# Designing a minibinder against a Gracilibacteria endonuclease domain

The target is an endonuclease domain-containing protein from unclassified Candidatus Gracilibacteria.

Target sequence: MIVPDIIKQAARDLRKNMTPAEKNLWEYIKSGKLEGKNFLKQKPIFMFEEDSGFPGYVIADFICLEYKLIIEIDGNIHYTPEVLELDLYKQEMLLEKGFTVLRFRNEEILNNIDKVLSKIAASFL

Starting binder: MIKKKNLYLLINAMDFIKIAKQLGFEKYLKNNKELSKDYKYLIKNFIKLFKEFLELKKNPASKEELEEFDKKMEEFKKVSKKLYKALEKWVKKQ

Structure prediction before any mutation:
């Protein structure tokens, strides 16, 4: 499956502009540091088949493909209740495709990294 | 029956707005007369249509209500496609 150029470029720019929380988490999970598991950052994920050339990809902050585990860091968007509810439907769609989604706030990553890593490692069981 | 495809289109619009802001494309959209209108439409209507989606899911809808919603979603999809094509073109210039 070919990832559209716009999605590839978006992923590239996001990798160049990682937040402090993203950088901090990456240092603990990169290169198999967390239980030997391979994580990728800013990875485009096919979400749905489109019938008009409309792209159906999202970009995961971090993903472990072996366990279909997506990690999302919630520090970049001010959610209204409606946007939060729509985002919960997005998580349901990812679950239907076999992904598990763990969400962390910036503060959890920056201030409680050991607890974050424990939650991530628990998903390997 | 409400089509699951409509929910995916609304999610995709949410993600488009996020991407546009993160890449700086929103500034370009606002400075283009035709595209700024389409972008304002997208922002205004994805929440409105999501609220309608929830209402139709919660309360049994007539065939006519479902067809009217599908018509609104086809218009929304048309605008969304135009904006994504504009983003693709803009990205290639960067």
């Amino acid at each position: 499956m070919i990832v559209p150029d716009i999605i590839k470029q978006a992923a590239r720019d996001l990798r160049k502009n990682m937040t402090p929380a993203e950088k901090n988490l990456w240092e603990y999970i990169k290169s198999g540091k967390l239980e030997g598991k391979n994580f990728l950052k800013q990875k485009p994920i096919f979400m749905f088949e489109e019938d008009s050339g409309f792209p159906g990809y999202v970009i995961a902050d971090f993903i472990c493909l072996e366990y279909k585990l997506i990690i999302e860091i919630d520090g970049n968007i001010h959610y209204t209740p409606e946007v939060l509810e729509l985002d919960l439907y997005k998580q349901e769609m990812l679950l239907e495709k076999g992904f598990t989604v763990l969400r962390f706030r910036n503060e959890e990553i920056l201030n409680n990294i050991d607890k974050v890593l424990s939650k991530i490692a628990a998903s390997f069981l | 029956m409400i089509k699951k495809k409509n929910l995916y289109l609304l999610i995709n619009a949410m993600d488009f707005i996020k991407i546009a802001k993160q890449l700086g494309f929103e500034k370009y959209l606002k400075n283009n007369k035709e595209l700024s209108k389409d972008y304002k439409y997208l922002i205004k209507n994805f929440i409105k249509l999501f609220k309608e989606f929830l209402e139709l899911k919660k309360n049994p809808a007539s065939k006519e209500e479902l067809e009217e919603f599908d018509k609104k979603m086809e218009e929304f999809k048309k605008v969304s496609k135009k904006l994504y094509k504009a983003l693709e073109k803009w990205v290639k210039k960067q």

Every structure and binding outcome here is a computed prediction, with nothing measured.

## The target's Glu22, Asp61 and Ile6

The Asp15→Glu + Gln22→Lys variant is predicted to be a much better binder than the starting design. Both mutations sit in the binder's first helix. Glu15 keeps the salt bridge Asp15 made with the target's Lys90. Lys22 rests against the target's Leu14, as the glutamine did, and adds salt bridges to its Glu22 and Asp61. Meeting that acidic patch with a positive charge plausibly helps, though the two mutations cannot be credited separately. Both enter the baseline, the best design so far.

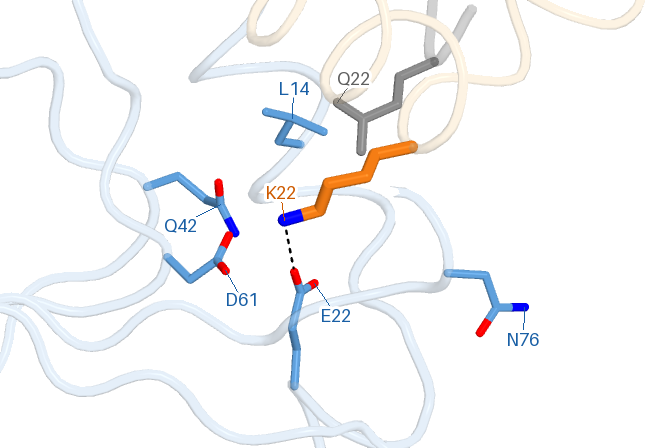
Gln22→Lys beside the target's Leu14, Glu22 and Asp61, with the old side chain gray, the new one orange and target residues blue. The close-ups each come from a single predicted structure, whose polar contacts are dashed; only those that persist from model to model count as bonds in the text.

Glu88→Arg, in the binder's fourth helix, is predicted to leave binding as it is. Either side chain leans on the target's Ile6, and arginine also hydrogen bonds to the backbone of its Gly53. Charge seems to matter little here, and Glu88 stays.

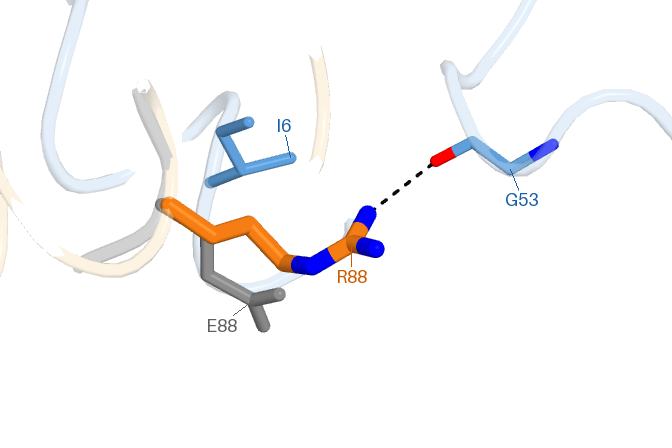
Glu88→Arg with the target's Ile6 and Gly53.

## Around the target's Tyr89

For Tyr8→Glu + Phe50→Val, predicted binding is steady. In the binder's first helix, position 8 keeps the target's Phe48 but lets go of Met93. In the third, valine still reaches the target's Glu82 and Leu86 but falls short of Glu85 and Tyr89. Losing aromatic surface costs surprisingly little, perhaps because the binder's Lys57 settles against Tyr89 and its Lys81 against the target's Phe54. Neither mutation is kept.

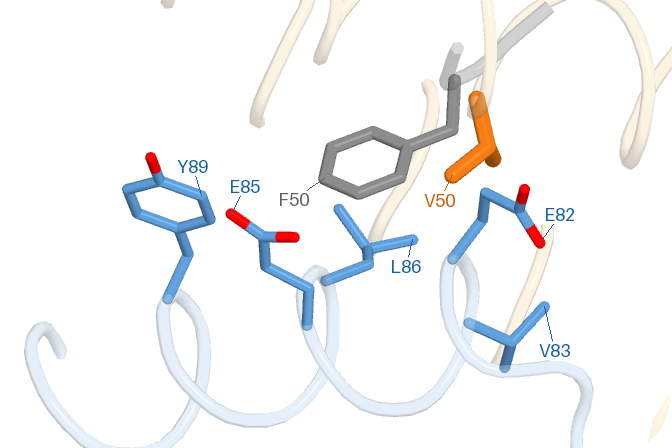
Phe50→Val among the target's Glu82, Glu85, Leu86 and Tyr89.

The Leu54→Tyr variant looks like a far worse binder than the baseline in the prediction. Leucine, in the binder's third helix, lies against the target's Glu85 and Tyr89. Tyrosine keeps only Glu85, and the binder's Lys57 loses its hydrogen bond to Tyr89. A long, rigid ring probably fits this spot less well than a compact branched side chain, so Leu54 remains.

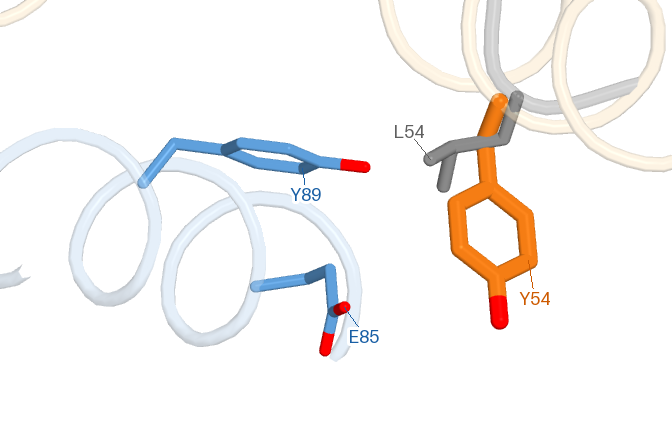
Leu54→Tyr next to the target's Glu85 and Tyr89.

Leu7→Met, in the binder's first helix, is expected to weaken binding. Leucine touches the target's Tyr89 and Met93, while methionine holds only Tyr89, and the binder's Ile11 also comes away from Met93. Both residues are hydrophobic, so the difference is likely one of shape. The baseline keeps leucine.

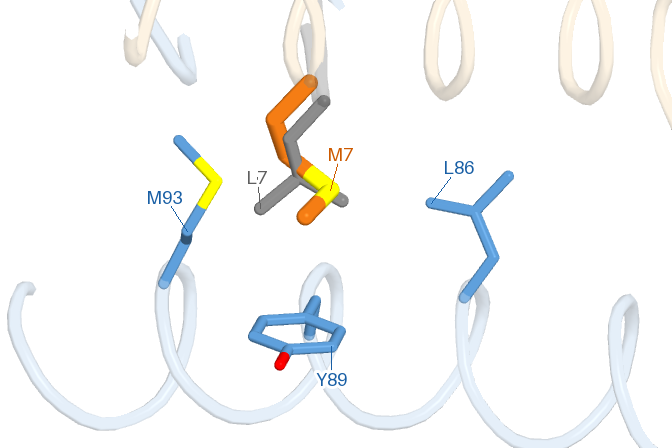
Leu7→Met near the target's Leu86, Tyr89 and Met93.

## The target's first helix and the edge at Glu82

For Val91→Leu, predicted binding is higher. Valine, in the binder's fourth helix, reaches the target's Gln9, and the longer leucine extends to Ala10 as well. Although the binder's Leu23 gives up its own contact with Ala10, the extra carbon appears to fill the space against this helix better. Leu91 joins the baseline.

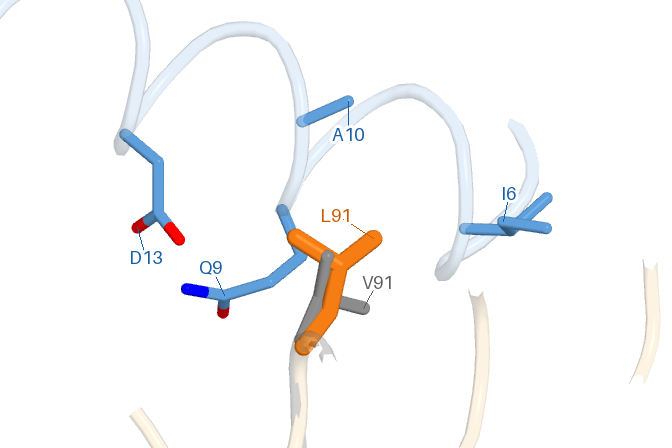
Val91→Leu facing the target's Ile6, Gln9, Ala10 and Asp13.

The Ile47→Ala + Lys51→Glu variant is modelled as neither a better nor a worse binder than the baseline. Both original residues, in the binder's third helix, contact the target's Glu82. Alanine only grazes Glu82 and Val83, and Glu51 replaces a salt bridge with a negative charge beside Glu82. That sounds costly, but this edge seems forgiving. The pair is set aside.

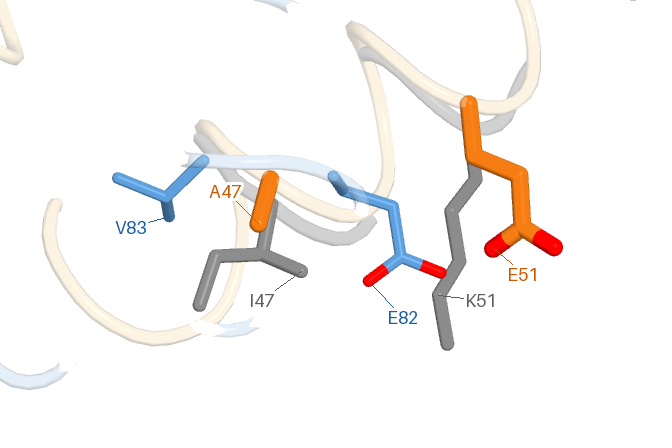
Ile47→Ala + Lys51→Glu with the target's Glu82 and Val83.

Leu54→Tyr, now made on the baseline containing Leu91, is predicted to weaken binding. Once more the tyrosine stays with the target's Glu85 and loses Tyr89. The penalty is milder this time, and the hydrogen bond from the binder's Lys57 is not lost, which suggests that leucine's own fit against Tyr89 matters. Leucine stays.

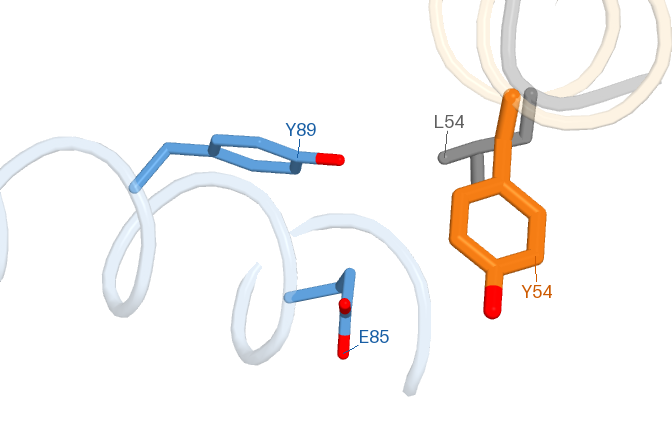
Leu54→Tyr with the target's Glu85 and Tyr89.

For Gln94→Arg, computed binding is about the same. The binder's last residue, just past its fourth helix, goes from brushing the target's Asp13 to forming a salt bridge with it. An ion pair at a chain end is probably too mobile and too exposed to water to add much, and the mutation is not carried forward.

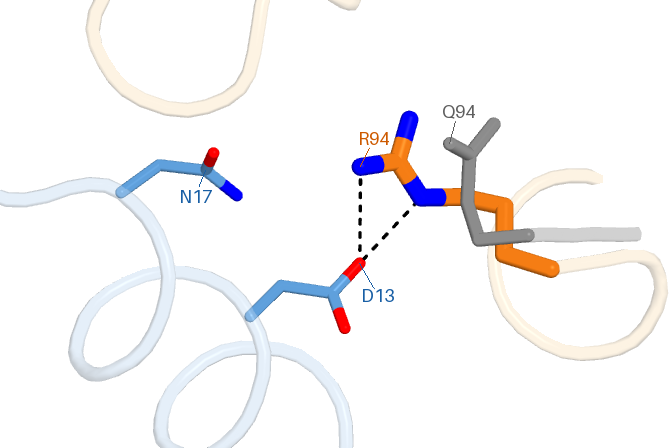
Gln94→Arg near the target's Asp13 and Asn17.

The Leu91→Ala variant is predicted to be a worse binder than the baseline. Where leucine covered the target's Gln9 and Ala10, alanine scarcely reaches Gln9, and the binder's Glu88 slips off the target's Ile6. Together with the valine result, this suggests the position needs enough hydrophobic reach to span the gap. Leu91 is retained.

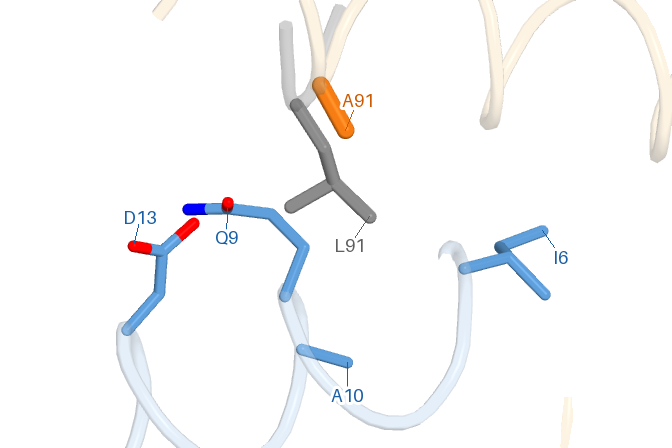
Leu91→Ala opposite the target's Ile6, Gln9, Ala10 and Asp13.

Lys51→Glu on its own leaves predicted binding unchanged. The binder's side chain still lies against the target's Glu82, but two negative charges replace the salt bridge. With no second mutation to mask the effect, that bridge looks dispensable, perhaps because water screens the charges. The baseline keeps Lys51.

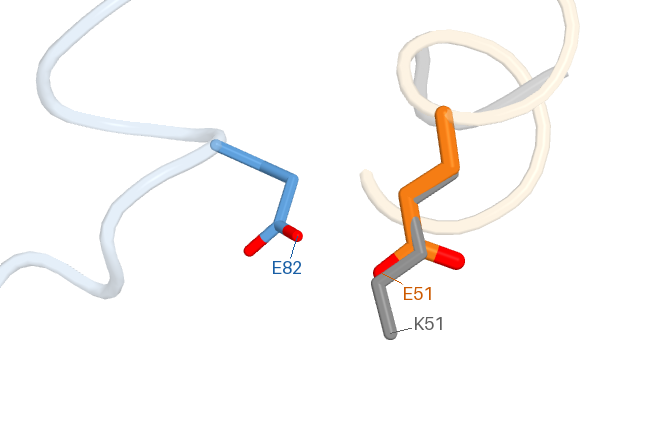
Lys51→Glu beside the target's Glu82.

## Along the binder's first helix

For Met14→Phe, predicted binding is lower. The binder's methionine lies across the target's Leu86, Asp87 and Lys90. Phenylalanine picks up Tyr79 and Val83 but leaves Lys90, while the binder's Leu10 and Ile11 lose Leu86 and Lys90, respectively. The ring may make room for itself at its neighbors' expense, and it is not kept.

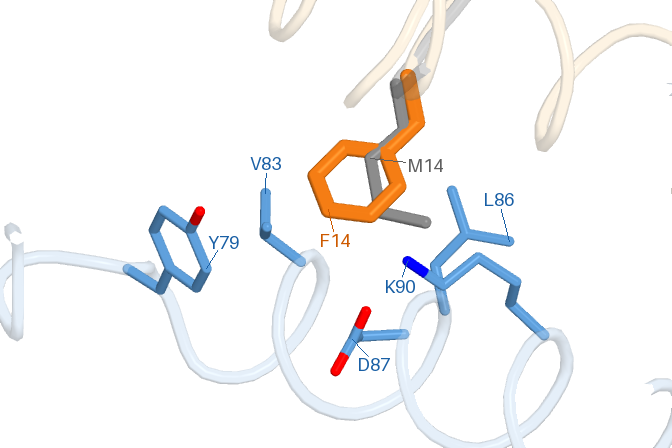
Met14→Phe among the target's Tyr79, Val83, Leu86, Asp87 and Lys90.

The Glu15→Met + Leu54→Phe variant is expected to bind much less well than the baseline. Met15 gives up the salt bridge to the target's Lys90 and touches its Val58 instead. Over in the binder's third helix, phenylalanine loses the target's Glu85 and hardly meets Tyr89, echoing the tyrosine results. The binder's Ile11 also parts from Lys90 and Met93. Either mutation could be responsible, and both are dropped.

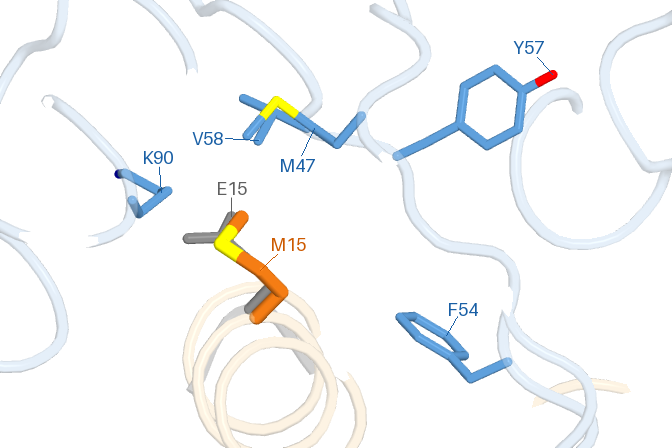
Glu15→Met with the target's Val58 and Lys90.

Asn12→Asp + Lys21→Tyr in the binder is predicted to weaken binding. Asn12 nestles against the target's Phe48 and Phe54, hydrogen bonding to Glu50 and the Phe54 backbone. Aspartate keeps the aromatic contacts but trades those bonds for one to the Gly56 backbone, and brings a negative charge near Glu50. Tyr21 reaches the target's Ile77, where lysine had no lasting contact. Repulsion from this acidic loop is a reasonable suspect, though it is not tested alone. The baseline stands.

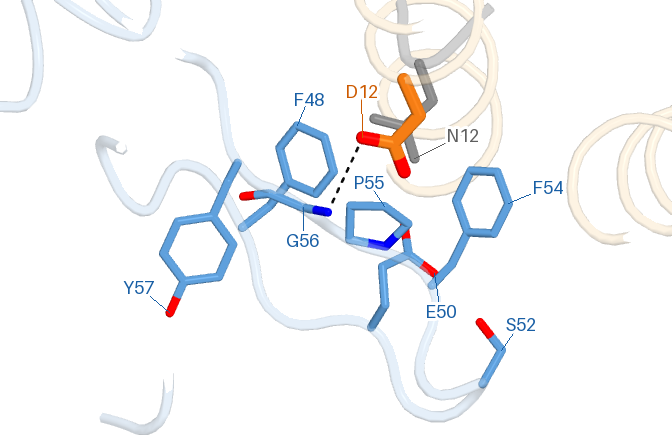
Asn12→Asp beside the target's Phe48, Glu50, Phe54 and Gly56.

For Leu23→Phe, modelled binding is far lower. The binder's leucine sits against the target's Asp13 and Leu14, and phenylalanine retains only Leu14. Further along the binder helix, Ile11 and Asn12 both lose the target's Phe48. The larger ring may unseat the helix, which would explain effects so far from the mutation. Leu23 stays.

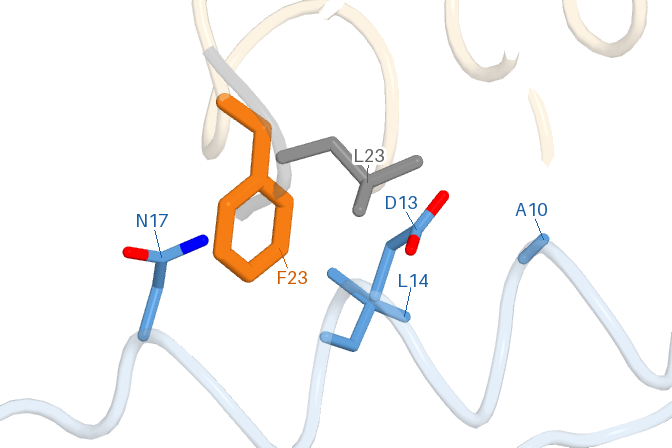
Leu23→Phe against the target's Ala10, Asp13 and Leu14.

## Around the target's Val83

The Ile47→Pro variant looks like a better binder than the baseline in the model. This binder position shifts its contact from the target's Glu82 to Val83, and the binder's Lys51 loses its salt bridge to Glu82. Proline usually strains a helix, but its compact nonpolar ring may suit Val83. Smallness alone is an unlikely explanation, since alanine, paired with Glu51, gave no gain. Pro47 is carried forward.

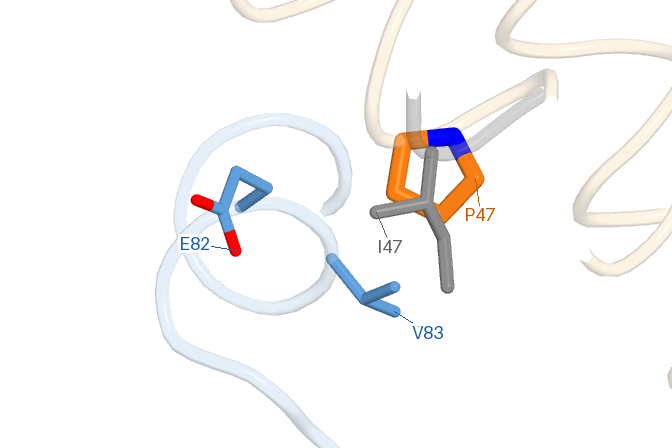
Ile47→Pro with the target's Glu82 and Val83.

Pro47→Trp in the binder is predicted to weaken binding sharply. Tryptophan touches both Glu82 and Val83 on the target, yet the binder's Leu10, Ile11 and Met14 lose the target's Leu86, Lys90 and Asp87, respectively. Its bulk probably props the surfaces apart, trading central contacts for one at the edge. The baseline keeps proline.

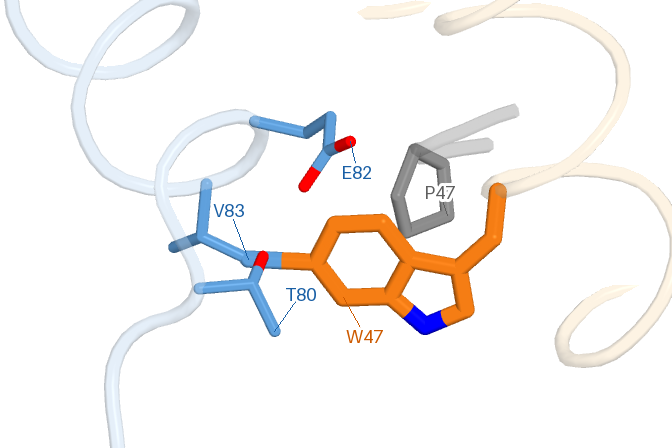
Pro47→Trp near the target's Thr80, Glu82 and Val83.

For Met14→Asn, predicted binding holds steady. Asparagine gives up methionine's contacts with the target's Asp87 and Lys90 and only skims Val83 and Leu86. The binder also settles in a different position, with its Tyr8 moving from the target's Phe48 to Met47 and hydrogen bonding to Glu49. That rearrangement may offset the losses, so it is weak evidence that position 14 is unimportant. Methionine stays.

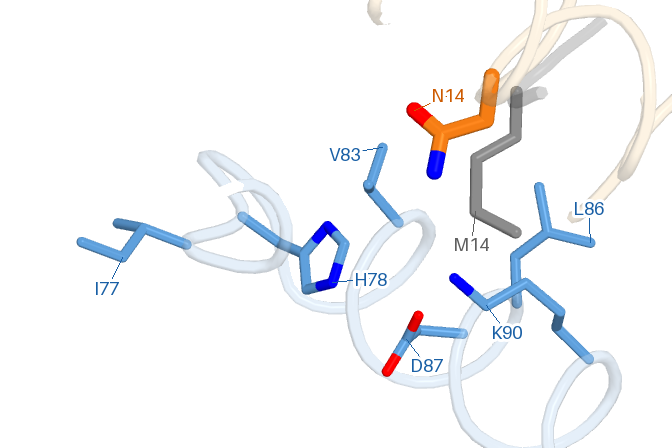
Met14→Asn near the target's Val83, Leu86, Asp87 and Lys90.

## The whole interface

The best design carries Asp15→Glu + Gln22→Lys + Ile47→Pro + Val91→Leu. It is predicted to bind far better than the starting design, with a confidently modelled interface.

Final binder: MIKKKNLYLLINAMEFIKIAKKLGFEKYLKNNKELSKDYKYLIKNFPKLFKEFLELKKNPASKEELEEFDKKMEEFKKVSKKLYKALEKWLKKQ

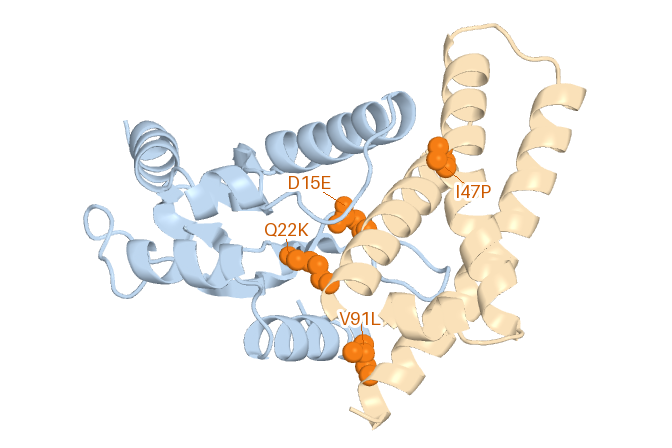
The final complex, with the target pale blue, the binder pale orange and side chains that differ from the start shown as orange spheres.

The predictions favor a binder whose first helix carries the center of the interface. Its Leu7, Leu10, Ile11 and Met14 supply nonpolar side chains for the target's Leu86, Tyr89, Lys90 and Met93, while a neutral Asn12 hydrogen bonds to the loop holding Glu50 and Phe54. The largest predicted gain comes jointly from Glu15, facing the target's Lys90, and Lys22, facing its Glu22 and Asp61.

Around that center, the predictions favor leucine at binder positions 23 and 91 against the target's first helix, leucine at 54 against its Tyr89, and proline at 47 against its Val83. Charge at binder positions 51, 88 and 94 makes little computed difference. They disfavor aromatic rings at 14, 23, 47 and 54, methionine at 7, alanine at 91 and, less certainly, an acid at 12. On this target, a new contact appears to be worth little if making it pulls the central helix away.